# Side-chain swaps in a nanobody against Drosophila whacked

A protein surface that mixes leucines with acidic and basic side chains poses a chemical problem: a binder has to cover nonpolar groups without leaving buried charges unpaired. The largely helical site considered here belongs to TBC1 domain family member whacked (wkd) from Drosophila melanogaster, and the binder is a 122-residue nanobody. All structures and effects on binding are computed predictions, not measurements.

Target sequence: MATAPRSLDTISLCSTVSSCPDRNGFYGGFQRTDKPKEPLSKAQIIAREKKWLYMIDNWSIYMSKNYKKIRDRCRKGIPKSVRPKAWFYLSGAYLLKKKNPNVYNELLEKPGNPTTIEEIKKDKHRQFPFHEMFLDEQKVGQIELFNVLKAYSIYNPKVGFCQAQAPIAAFLLMHLPAEDAFWVFVSVCDVYLQDYFIPGLEVIQNDAGILEGLLKKTCPPVYRHLQKHKVEPLLYMTDWFLCAMTRTLPWETLLRVWDCFLAEGIRVIFKVALVIIGASLSRHKVRKTCTGLCETLAVLRSPEEHIVEEEFIINNMMRLNLRVEDFQIEHTRQKARRAKQKAQQEAESSGSGNGHRRNMPTL

Starting nanobody: QVQLQESGGGLVQPGGSLRLSCAASGFTFSEYWMSWVRQAPGEGREWVSYISGSGGSTYYADSVKGRFTIARDNVKNTLYLLMDSLKSDDTAVYYCAKDTYSEYFLGDFDYWGQGTQVTVSS

The predicted pose of the binder on its target:
């Protein structure tokens, strides 16, 4: 049933999967981890590690009196050896765990909502399918992924489980022990992406409008092209934002973006999105080949390799020169737009006889 | 458990019309985005149309926009594609597909029907 006759598979799908995982745990070349940058010297790495460990040992002082230094060091990239601990502190998960010392284990002992449990089981094996942690249902990684998602669904029953959460949880488990990953996951879902996963998707619809307004400011020709072809932001940005780029970016770029994201919040996801959109469609020659909705979406969903490279994303993200005020302006505009839409809907529905206002097919 | 069964294909002349149906079972139909995808002889799969779980949002490939209408009946668990002004280029096997995600975007499709043949020839 799941397979179509006369499959779309071609010779290019026969793939060259490697039998050994790479240095990041991936089999084959499907993640672009085979293009290493010139590495820092051992002395440079040790110096950065020492600075990070010192900051972590003095975390409350740095957060209260010198946050700019934390931010700047995140923008340079967190050394691999320190990154898990740094993420644990950046997210505030260390405080969550300290305040809730037995909660994760208690949640694991609860049965959970049966419908939600089945949804989690169906989705968990799709996460990072060529990574050694997640290849086998019996591997610890698959068990831990299920446990984290189940625990969260019980912890926050208002949300339960959203499929977009699975790649986030899997990504965190690649770096952290299960309980620590759980508390970072709680912080990401409940603070960084607050209310994104509540059914109805109201918050991400508002953020789609903010993104569109910021695009109008930062790259007007691209904005006009998307408007011309009625390419609404939700068609391309929903996965980017709900999954916090975990399904979108190559591994090394994803790590760097998360170093910034955990320090600076959702504005990082907005900036990365603007770089992808702008760079993909900024050249007139490219827009000329994008004669409609599908062609334009294809470019946005499969950005050129150089656009999603680590240094390109990080450097252009910082060059956008978007300030908190720019986001506040767009937030205010979207709040006013939503209020106007609600008032119009109330006026249209005031008759109380609503039998023909349902979303029925126009067949 | 998930089953998708297309019907309504056939042979039509250029300019003609067809209505495709897809009966769905084994999942909560109204919670998922659904799509029509087609495959012409010797071609790859082409996305045709996409509809939200509620039916409130619809999207079309440029090649069919204005001619095709996607719709769903969440009481009967049935997806529809009304095809008007058919062209020879519309000849393909048409598949009903369920999105992996219940969110508002184009995702991977995890279940497909067996397909129904549409042939447009003079």
């Amino acid at each position: 049933m799941a397979t179509a006759p006369r499959s779309l598979d071609t010779i290019s799908l026969c793939s060259t999967v490697s039998s050994c995982p790479d240095r990041n745990g991936f089999y084959g070349g499907f993640q672009r981890t085979d293009k290493p940058k010139e590495p820092l010297s051992k002395a440079q790495i040790i110096a950065r590690e020492k600075k990070w460990l010192y900051m972590i040992d003095n975390w409350s002082i740095y957060m209260s009196k010198n946050y700019k230094k934390i931010r700047d060091r995140c923008r340079k990239g967190i050394p691999k050896s320190v990154r898990p601990k740094a993420w644990f502190y950046l997210s505030g998960a260390y405080l969550l765990k300290k305040k809730n010392p037995n909660v994760y284990n208690e949640l694991l002992e609860k049965p959970g909502n049966p419908t939600t449990i089945e949804e989690i089981k169906k989705d968990k094996h799709r996460q990072f399918p060529f990574h050694e942690m997640f290849l086998d249902e019996q591997k610890v990684g698959q068990i831990e992924l299920f446990n984290v998602l189940k625990a969260y669904s019980i912890y926050n029953p208002k949300v339960g489980f959203c499929q977009a959460q699975a790649p986030i949880a899997a990504f965190l488990l690649m770096h952290l022990p299960a309980e620590d990953a759980f508390w970072v996951f709680v912080s990401v879902c409940d603070v960084y992406l607050q209310d994104y996963f509540i059914p109805g998707l109201e918050v991400i619809q508002n953020d789609a409008g903010i993104l569109e307004g910021l695009l109008k400011k930062t790259c007007p020709p691209v904005y006009r092209h998307l408007q011309k072809h009625k390419v609404e932001p939700l068609l391309y940005m929903t996965d980017w934002f709900l999954c916090a780029m975990t399904r979108t970016l190559p591994w090394e770029t994803l790590l760097r973006v998360w170093d910034c994201f955990l320090a600076e919040g959702i504005r990082v996801i907005f900036k990365v999105a603007l770089v992808i959109i702008g760079a993909s469609l900024s050249r007139h020659k490219v827009r000329k080949t994008c004669t409609g909705l599908c062609e334009t979406l294809a470019v946005l969903r499969s950005p050129e390799e150089h656009i999603v490279e680590e240094e390109f994303i990080i450097n252009n993200m910082m060059r956008l020169n978007l300030r908190v005020e720019d986001f506040q302006i767009e937030h205010t505009r979207q709040k006013a737009r939503r209020a106007k839409q609600k008032a119009q809907q109330e006026a249209e529905s005031s008759g109380s006889g609503n039998g023909h206002r349902r979303n029925m097919p126009t067949l | 458990q998930v089953q998708l069964q297309e019907s309504g294909g056939g042979l039509v002349q250029p300019g003609g019309s067809l209505r495709l149906s897809c009966a769905a079972s084994g999942f909560t139909f109204s919670e998922y985005w659904m799509s029509w995808v087609r495959q012409a002889p010797g071609e790859g799969r082409e996305w045709v149309s996409y509809i939200s779980g509620s039916g409130g949002s619809t999207y079309y490939a440029d090649s069919v926009k204005g001619r095709f209408t996607i719709a769903r009946d969440n009481v009967k668990n049935t997806l529809y594609l009304l095809m008007d002004s058919l062209k020879s280029d519309d000849t393909a096997v048409y598949y009903c597909a369920k999105d992996t995600y219940s969110e508002y975007f184009l995702g991977d499709f995890d279940y497909w029907g067996q397909g129904t043949q549409v042939t447009v020839s003079s």

Numbering runs sequentially along each chain and follows no antibody scheme. Every swap is in the binder. The starting design, which has no reliable pose on the target, is the first running best.

Round 1. Swapping tyrosine 50 to serine in CDR2 and leucine 106 to threonine in CDR3 leaves predicted binding equally poor. Both side chains become smaller and more polar, but the binder still finds no settled position, so there are no contacts to interpret. Neither swap is kept.

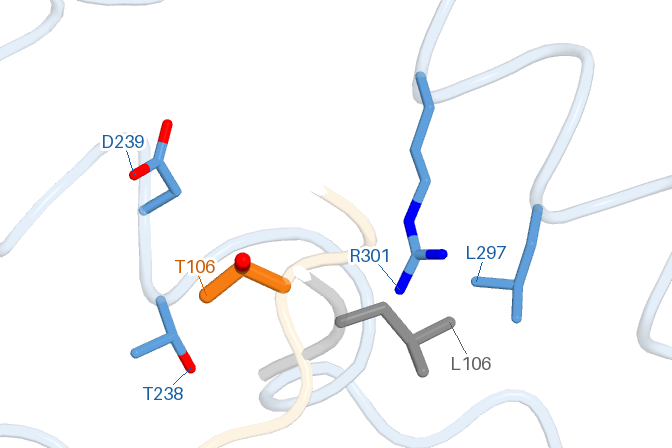
Leucine 106 to threonine near target Thr238, Asp239, Leu297 and Arg301, with the old side chain gray, the new one orange and target residues blue. The close-ups each come from a single predicted structure, whose polar contacts are dashed; some don't hold up in repeat predictions, and the text doesn't count them.

Round 2. Tyrosine 50 to serine with glycine 53 to tryptophan, both in CDR2, comes out level with the start in the prediction. A large ring replaces a flexible glycine, yet the placement remains uncertain. The starting design stays.

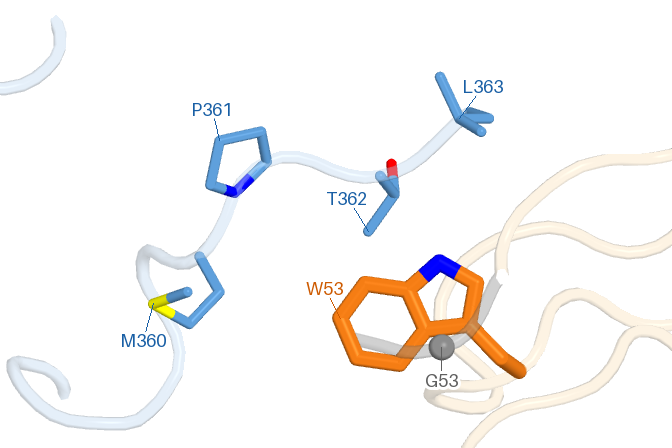
Glycine 53 to tryptophan, with target Met360, Pro361, Thr362 and Leu363.

Round 3. With phenylalanine 105 to histidine and leucine 106 to phenylalanine, both in CDR3, predicted binding is far stronger. A defined pose appears, in which binder Phe106 rests against target Leu234 and Leu235 and its backbone hydrogen-bonds to target Arg301. Binder His105 grazes target Asp239. A nonpolar ring on leucines and a polar ring beside an acid are plausible matches, although this round cannot divide the credit. Both swaps enter the running best.

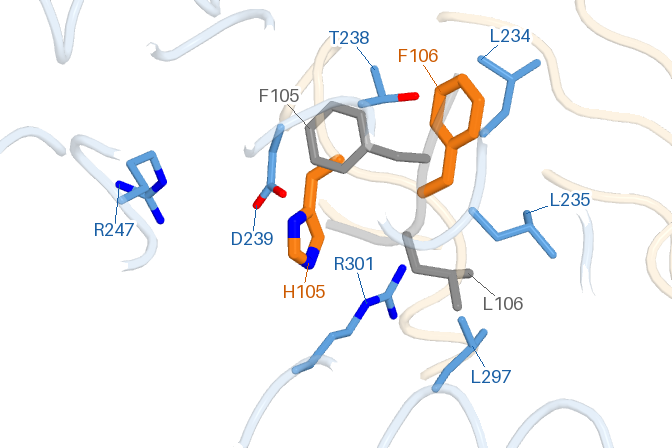
Phenylalanine 105 to histidine and leucine 106 to phenylalanine, with target Leu234, Leu235, Asp239 and Arg301.

Round 4. Tyrosine 50 to serine, histidine 105 to phenylalanine and phenylalanine 106 to methionine are together predicted to be harmless, with no clear gain. The pose shifts and the CDR3 positions trade partners: binder Phe105 takes target Leu235, while binder Met106 lies against target Asp239 and retains the backbone bond. Binder Glu43 loses its salt bridge to target Lys230. Keeping a ring on the leucine patch may offset these changes. The running best stands.

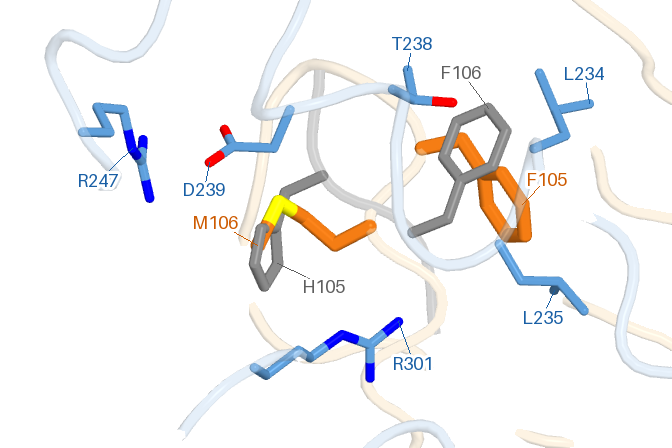
Histidine 105 to phenylalanine and phenylalanine 106 to methionine, with target Leu234, Leu235, Asp239 and Arg301.

Round 5. Tyrosine 50 to serine, histidine 105 to phenylalanine and phenylalanine 106 to tyrosine come out behind in the prediction and are dropped. The binder no longer has a dependable pose. A hydroxyl may be unwelcome where binder Phe106 meets the target leucines, but the loss of binder His105 could equally be responsible.

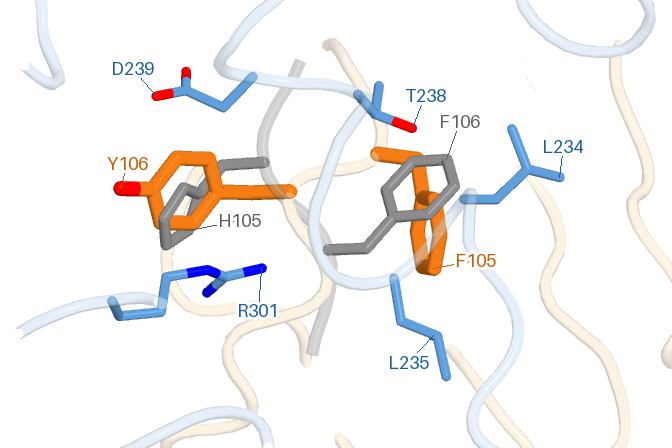
Phenylalanine 106 to tyrosine and histidine 105 to phenylalanine, with target Leu234, Leu235 and Asp239.

Round 6. Tyrosine 50 to serine with histidine 105 to leucine is computed to be unfavorable. The placement becomes uncertain even though binder Phe106 remains. Leucine offers no polar group to target Asp239, which may matter when the neighboring ring already occupies the leucine patch. Neither swap is retained.

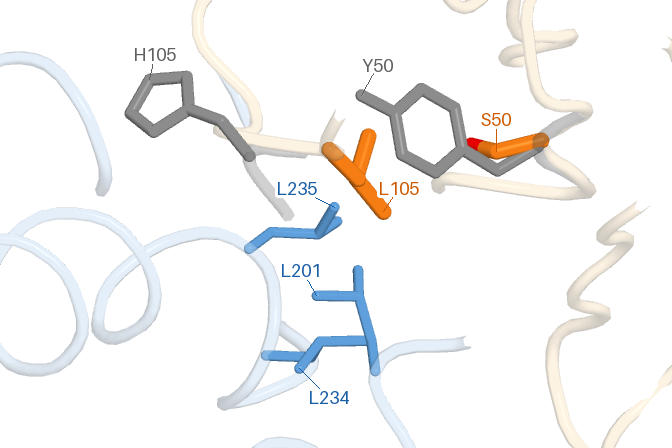
Histidine 105 to leucine and tyrosine 50 to serine, with the old binder laid onto the new pose near target Leu201, Leu234 and Leu235.

Round 7. Tyrosine 50 to serine, histidine 105 to tryptophan and phenylalanine 106 to leucine leave predicted binding about the same. Binder Trp105 takes over target Leu234 and Leu235, while binder Leu106 moves against target Asp239 and keeps the backbone bond to target Arg301. The leucine patch thus appears to accept a ring from either position. The round 3 design remains the running best.

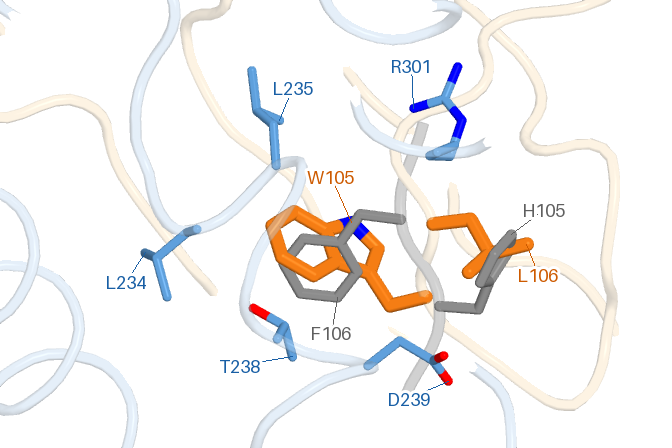
Phenylalanine 106 to leucine and histidine 105 to tryptophan, with target Leu234, Leu235, Asp239 and Arg301.

Round 8. Tyrosine 50 to alanine, histidine 105 to phenylalanine and phenylalanine 106 to leucine are computed to be roughly neutral and are not kept. Binder Phe105 meets target Leu235, and binder Leu106 meets target Asp239. Binder Tyr104 gains a hydrogen bond to that aspartate, while the salt bridge from binder Glu43 disappears. This variant differs from the start only by Ala50, so position 50 seems to influence the pose without steadily touching the target.

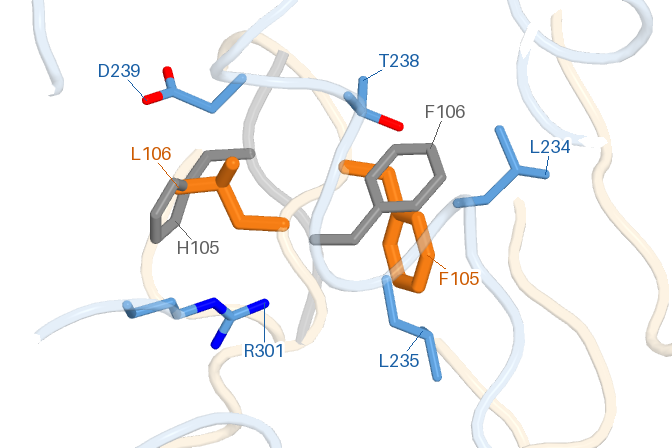
Phenylalanine 106 to leucine and histidine 105 to phenylalanine, with target Leu234, Leu235, Asp239 and Arg301.

Round 9. Tyrosine 50 to serine alone is predicted to be helpful and joins the running best. Neither side chain makes lasting contact with the target, so the effect is probably indirect, perhaps through extra room for CDR3. Binder Tyr104 gains a hydrogen bond to target Asp239, while binder Glu43 and Tyr59 lose contact with target Lys230 and Leu201, respectively. The round 6 variant differs from this one only by binder Leu105, which ties that setback to the leucine.

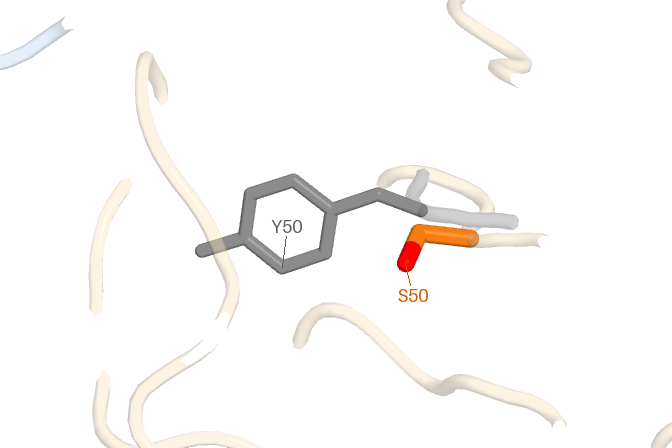
Tyrosine 50 to serine, with no target residue close enough to be drawn.

Round 10. After histidine 105 to tyrosine, predicted binding is far weaker. In the running best, binder His105 sits against target Thr238 and Asp239, whereas the tyrosine variant cannot be placed reliably. The longer ring may fit this polar spot poorly while binder Phe106 holds the leucines. Histidine stays.

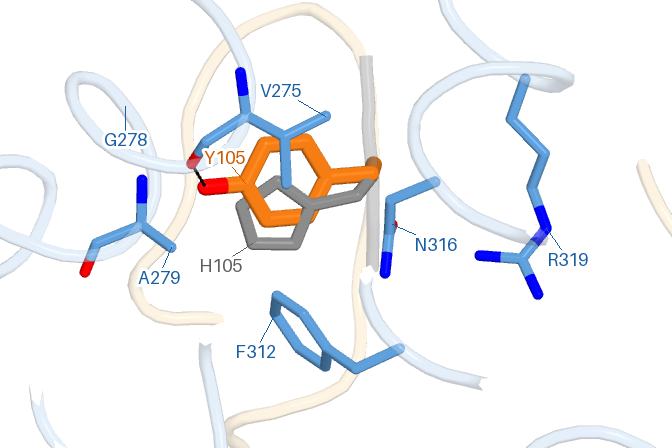
Histidine 105 to tyrosine, with the old binder laid onto the new pose near target Val275, Phe312, Asn316 and Arg319.

Round 11. Histidine 105 to phenylalanine, phenylalanine 106 to leucine and aspartate 108 to glutamate come out far behind in the prediction and are discarded. Binder positions 105 and 106 trade partners again, and binder Glu108 presses on target Arg301, which the shorter aspartate only brushes. Binder Tyr104 loses its packing against target Asp239. That loss may contribute, but no single swap is isolated.

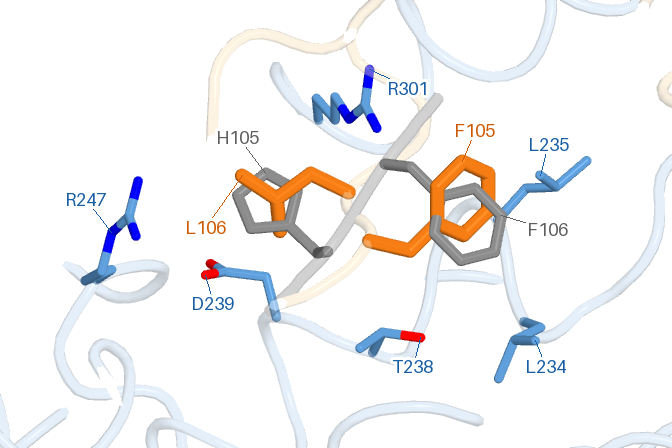
Phenylalanine 106 to leucine and histidine 105 to phenylalanine, with target Leu235, Asp239, Arg247 and Arg301.

Round 12. Glutamate 103 to aspartate, histidine 105 to phenylalanine and phenylalanine 106 to leucine, all in CDR3, are computed to be strongly unfavorable. In a shifted pose, binder residue 103 gives up its packing and backbone hydrogen bond with target Gln163. It gains a salt bridge to target Arg247 but lies near the like charge of target Asp123. Neither binder Phe105 nor Leu106 covers the leucine patch, and binder Leu82 leaves target Met360. The new ion pair apparently cannot repay the lost packing, and the running best is unchanged.

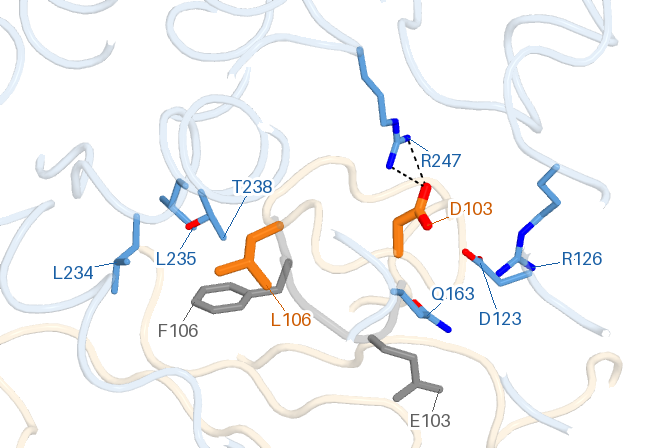
Phenylalanine 106 to leucine and glutamate 103 to aspartate, with target Asp123, Gln163, Leu234, Leu235 and Arg247.

Round 13. Tyrosine 59 to phenylalanine in CDR2 comes out ahead in the prediction and is carried forward. Binder Tyr59 touches only target Gln205, whereas Phe59 also reaches target Leu201 and Leu234. Removing the hydroxyl probably lets the ring settle among these nonpolar side chains. Binder His105 loses its contact with target Thr238.

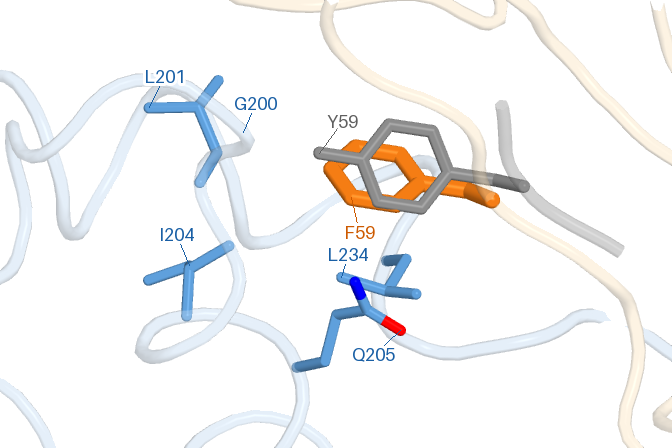
Tyrosine 59 to phenylalanine, with target Leu201, Gln205 and Leu234.

Round 14. Phenylalanine 59 to tyrosine, histidine 105 to phenylalanine and phenylalanine 106 to glutamate are predicted to be very harmful and are rejected. No trustworthy pose remains. A carboxylate is a poor chemical match for target Leu234 and Leu235, but its effect cannot be separated from those of the other two swaps.

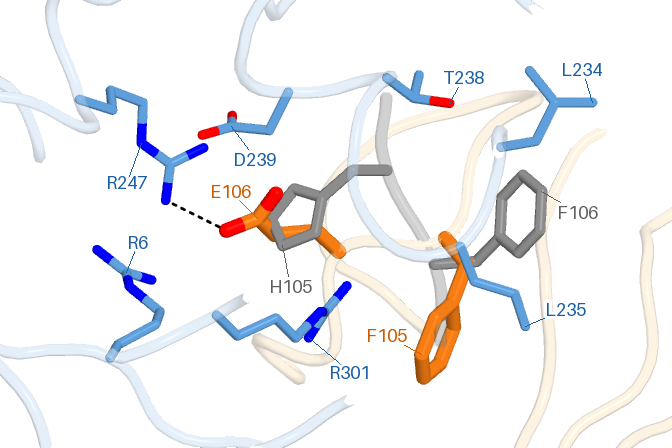
Phenylalanine 106 to glutamate and histidine 105 to phenylalanine, with target Leu234, Leu235, Asp239 and Arg301.

Round 15. With phenylalanine 59 to tyrosine and histidine 105 to phenylalanine, predicted binding is far weaker, and the running best stands. The pose is unresolved even without a charge at binder position 106. This variant differs from the well-placed round 9 design only by binder Phe105, which suggests that histidine matters when phenylalanine occupies position 106.

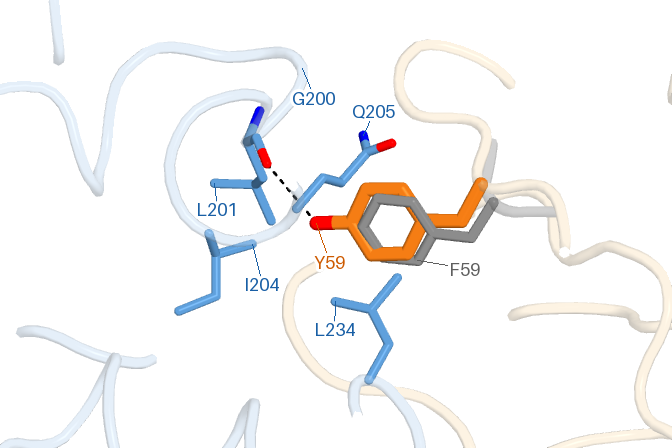
Phenylalanine 59 to tyrosine, with target Leu201, Gln205 and Leu234.

The best design overall comes from round 13 and carries Ser50, Phe59, His105 and Phe106. Its predicted binding is far stronger than that of the start, and its interface is modelled with moderate confidence.

Final nanobody: QVQLQESGGGLVQPGGSLRLSCAASGFTFSEYWMSWVRQAPGEGREWVSSISGSGGSTFYADSVKGRFTIARDNVKNTLYLLMDSLKSDDTAVYYCAKDTYSEYHFGDFDYWGQGTQVTVSS

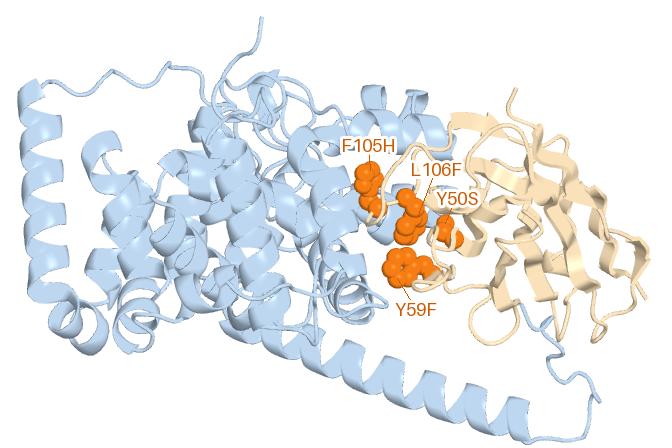
The whole final complex, with the target pale blue, the binder pale orange and side chains that differ from the start as orange spheres.

The predictions favor an interface centered on CDR3, with nonpolar rings over the target's leucines. Binder Phe106 covers target Leu234 and Leu235, and binder Phe59 extends that cover to target Leu201. Binder Tyr104, which is never varied, lies against target Leu242 and Cys243 and hydrogen-bonds to target Asp239 and Arg247, while the binder backbone at 106 and 107 engages target Arg301. The framework also takes part, with binder Glu46 pairing with target Lys230, binder Trp47 meeting target Leu235, and binder Tyr80 and Leu82 touching the target's C-terminal tail.

The favored combination also has a small residue at binder position 50 and a compact, polar histidine at 105 beside target Asp239. Phenylalanine or tryptophan at 105 is tolerated in some variants with leucine or methionine at 106, but none of these overtakes the running best. The predictions argue against leucine, phenylalanine or tyrosine at 105 alongside Phe106, against a hydroxyl on the ring at 59, and against combinations that uncover the target's leucine patch, even when they add a salt bridge.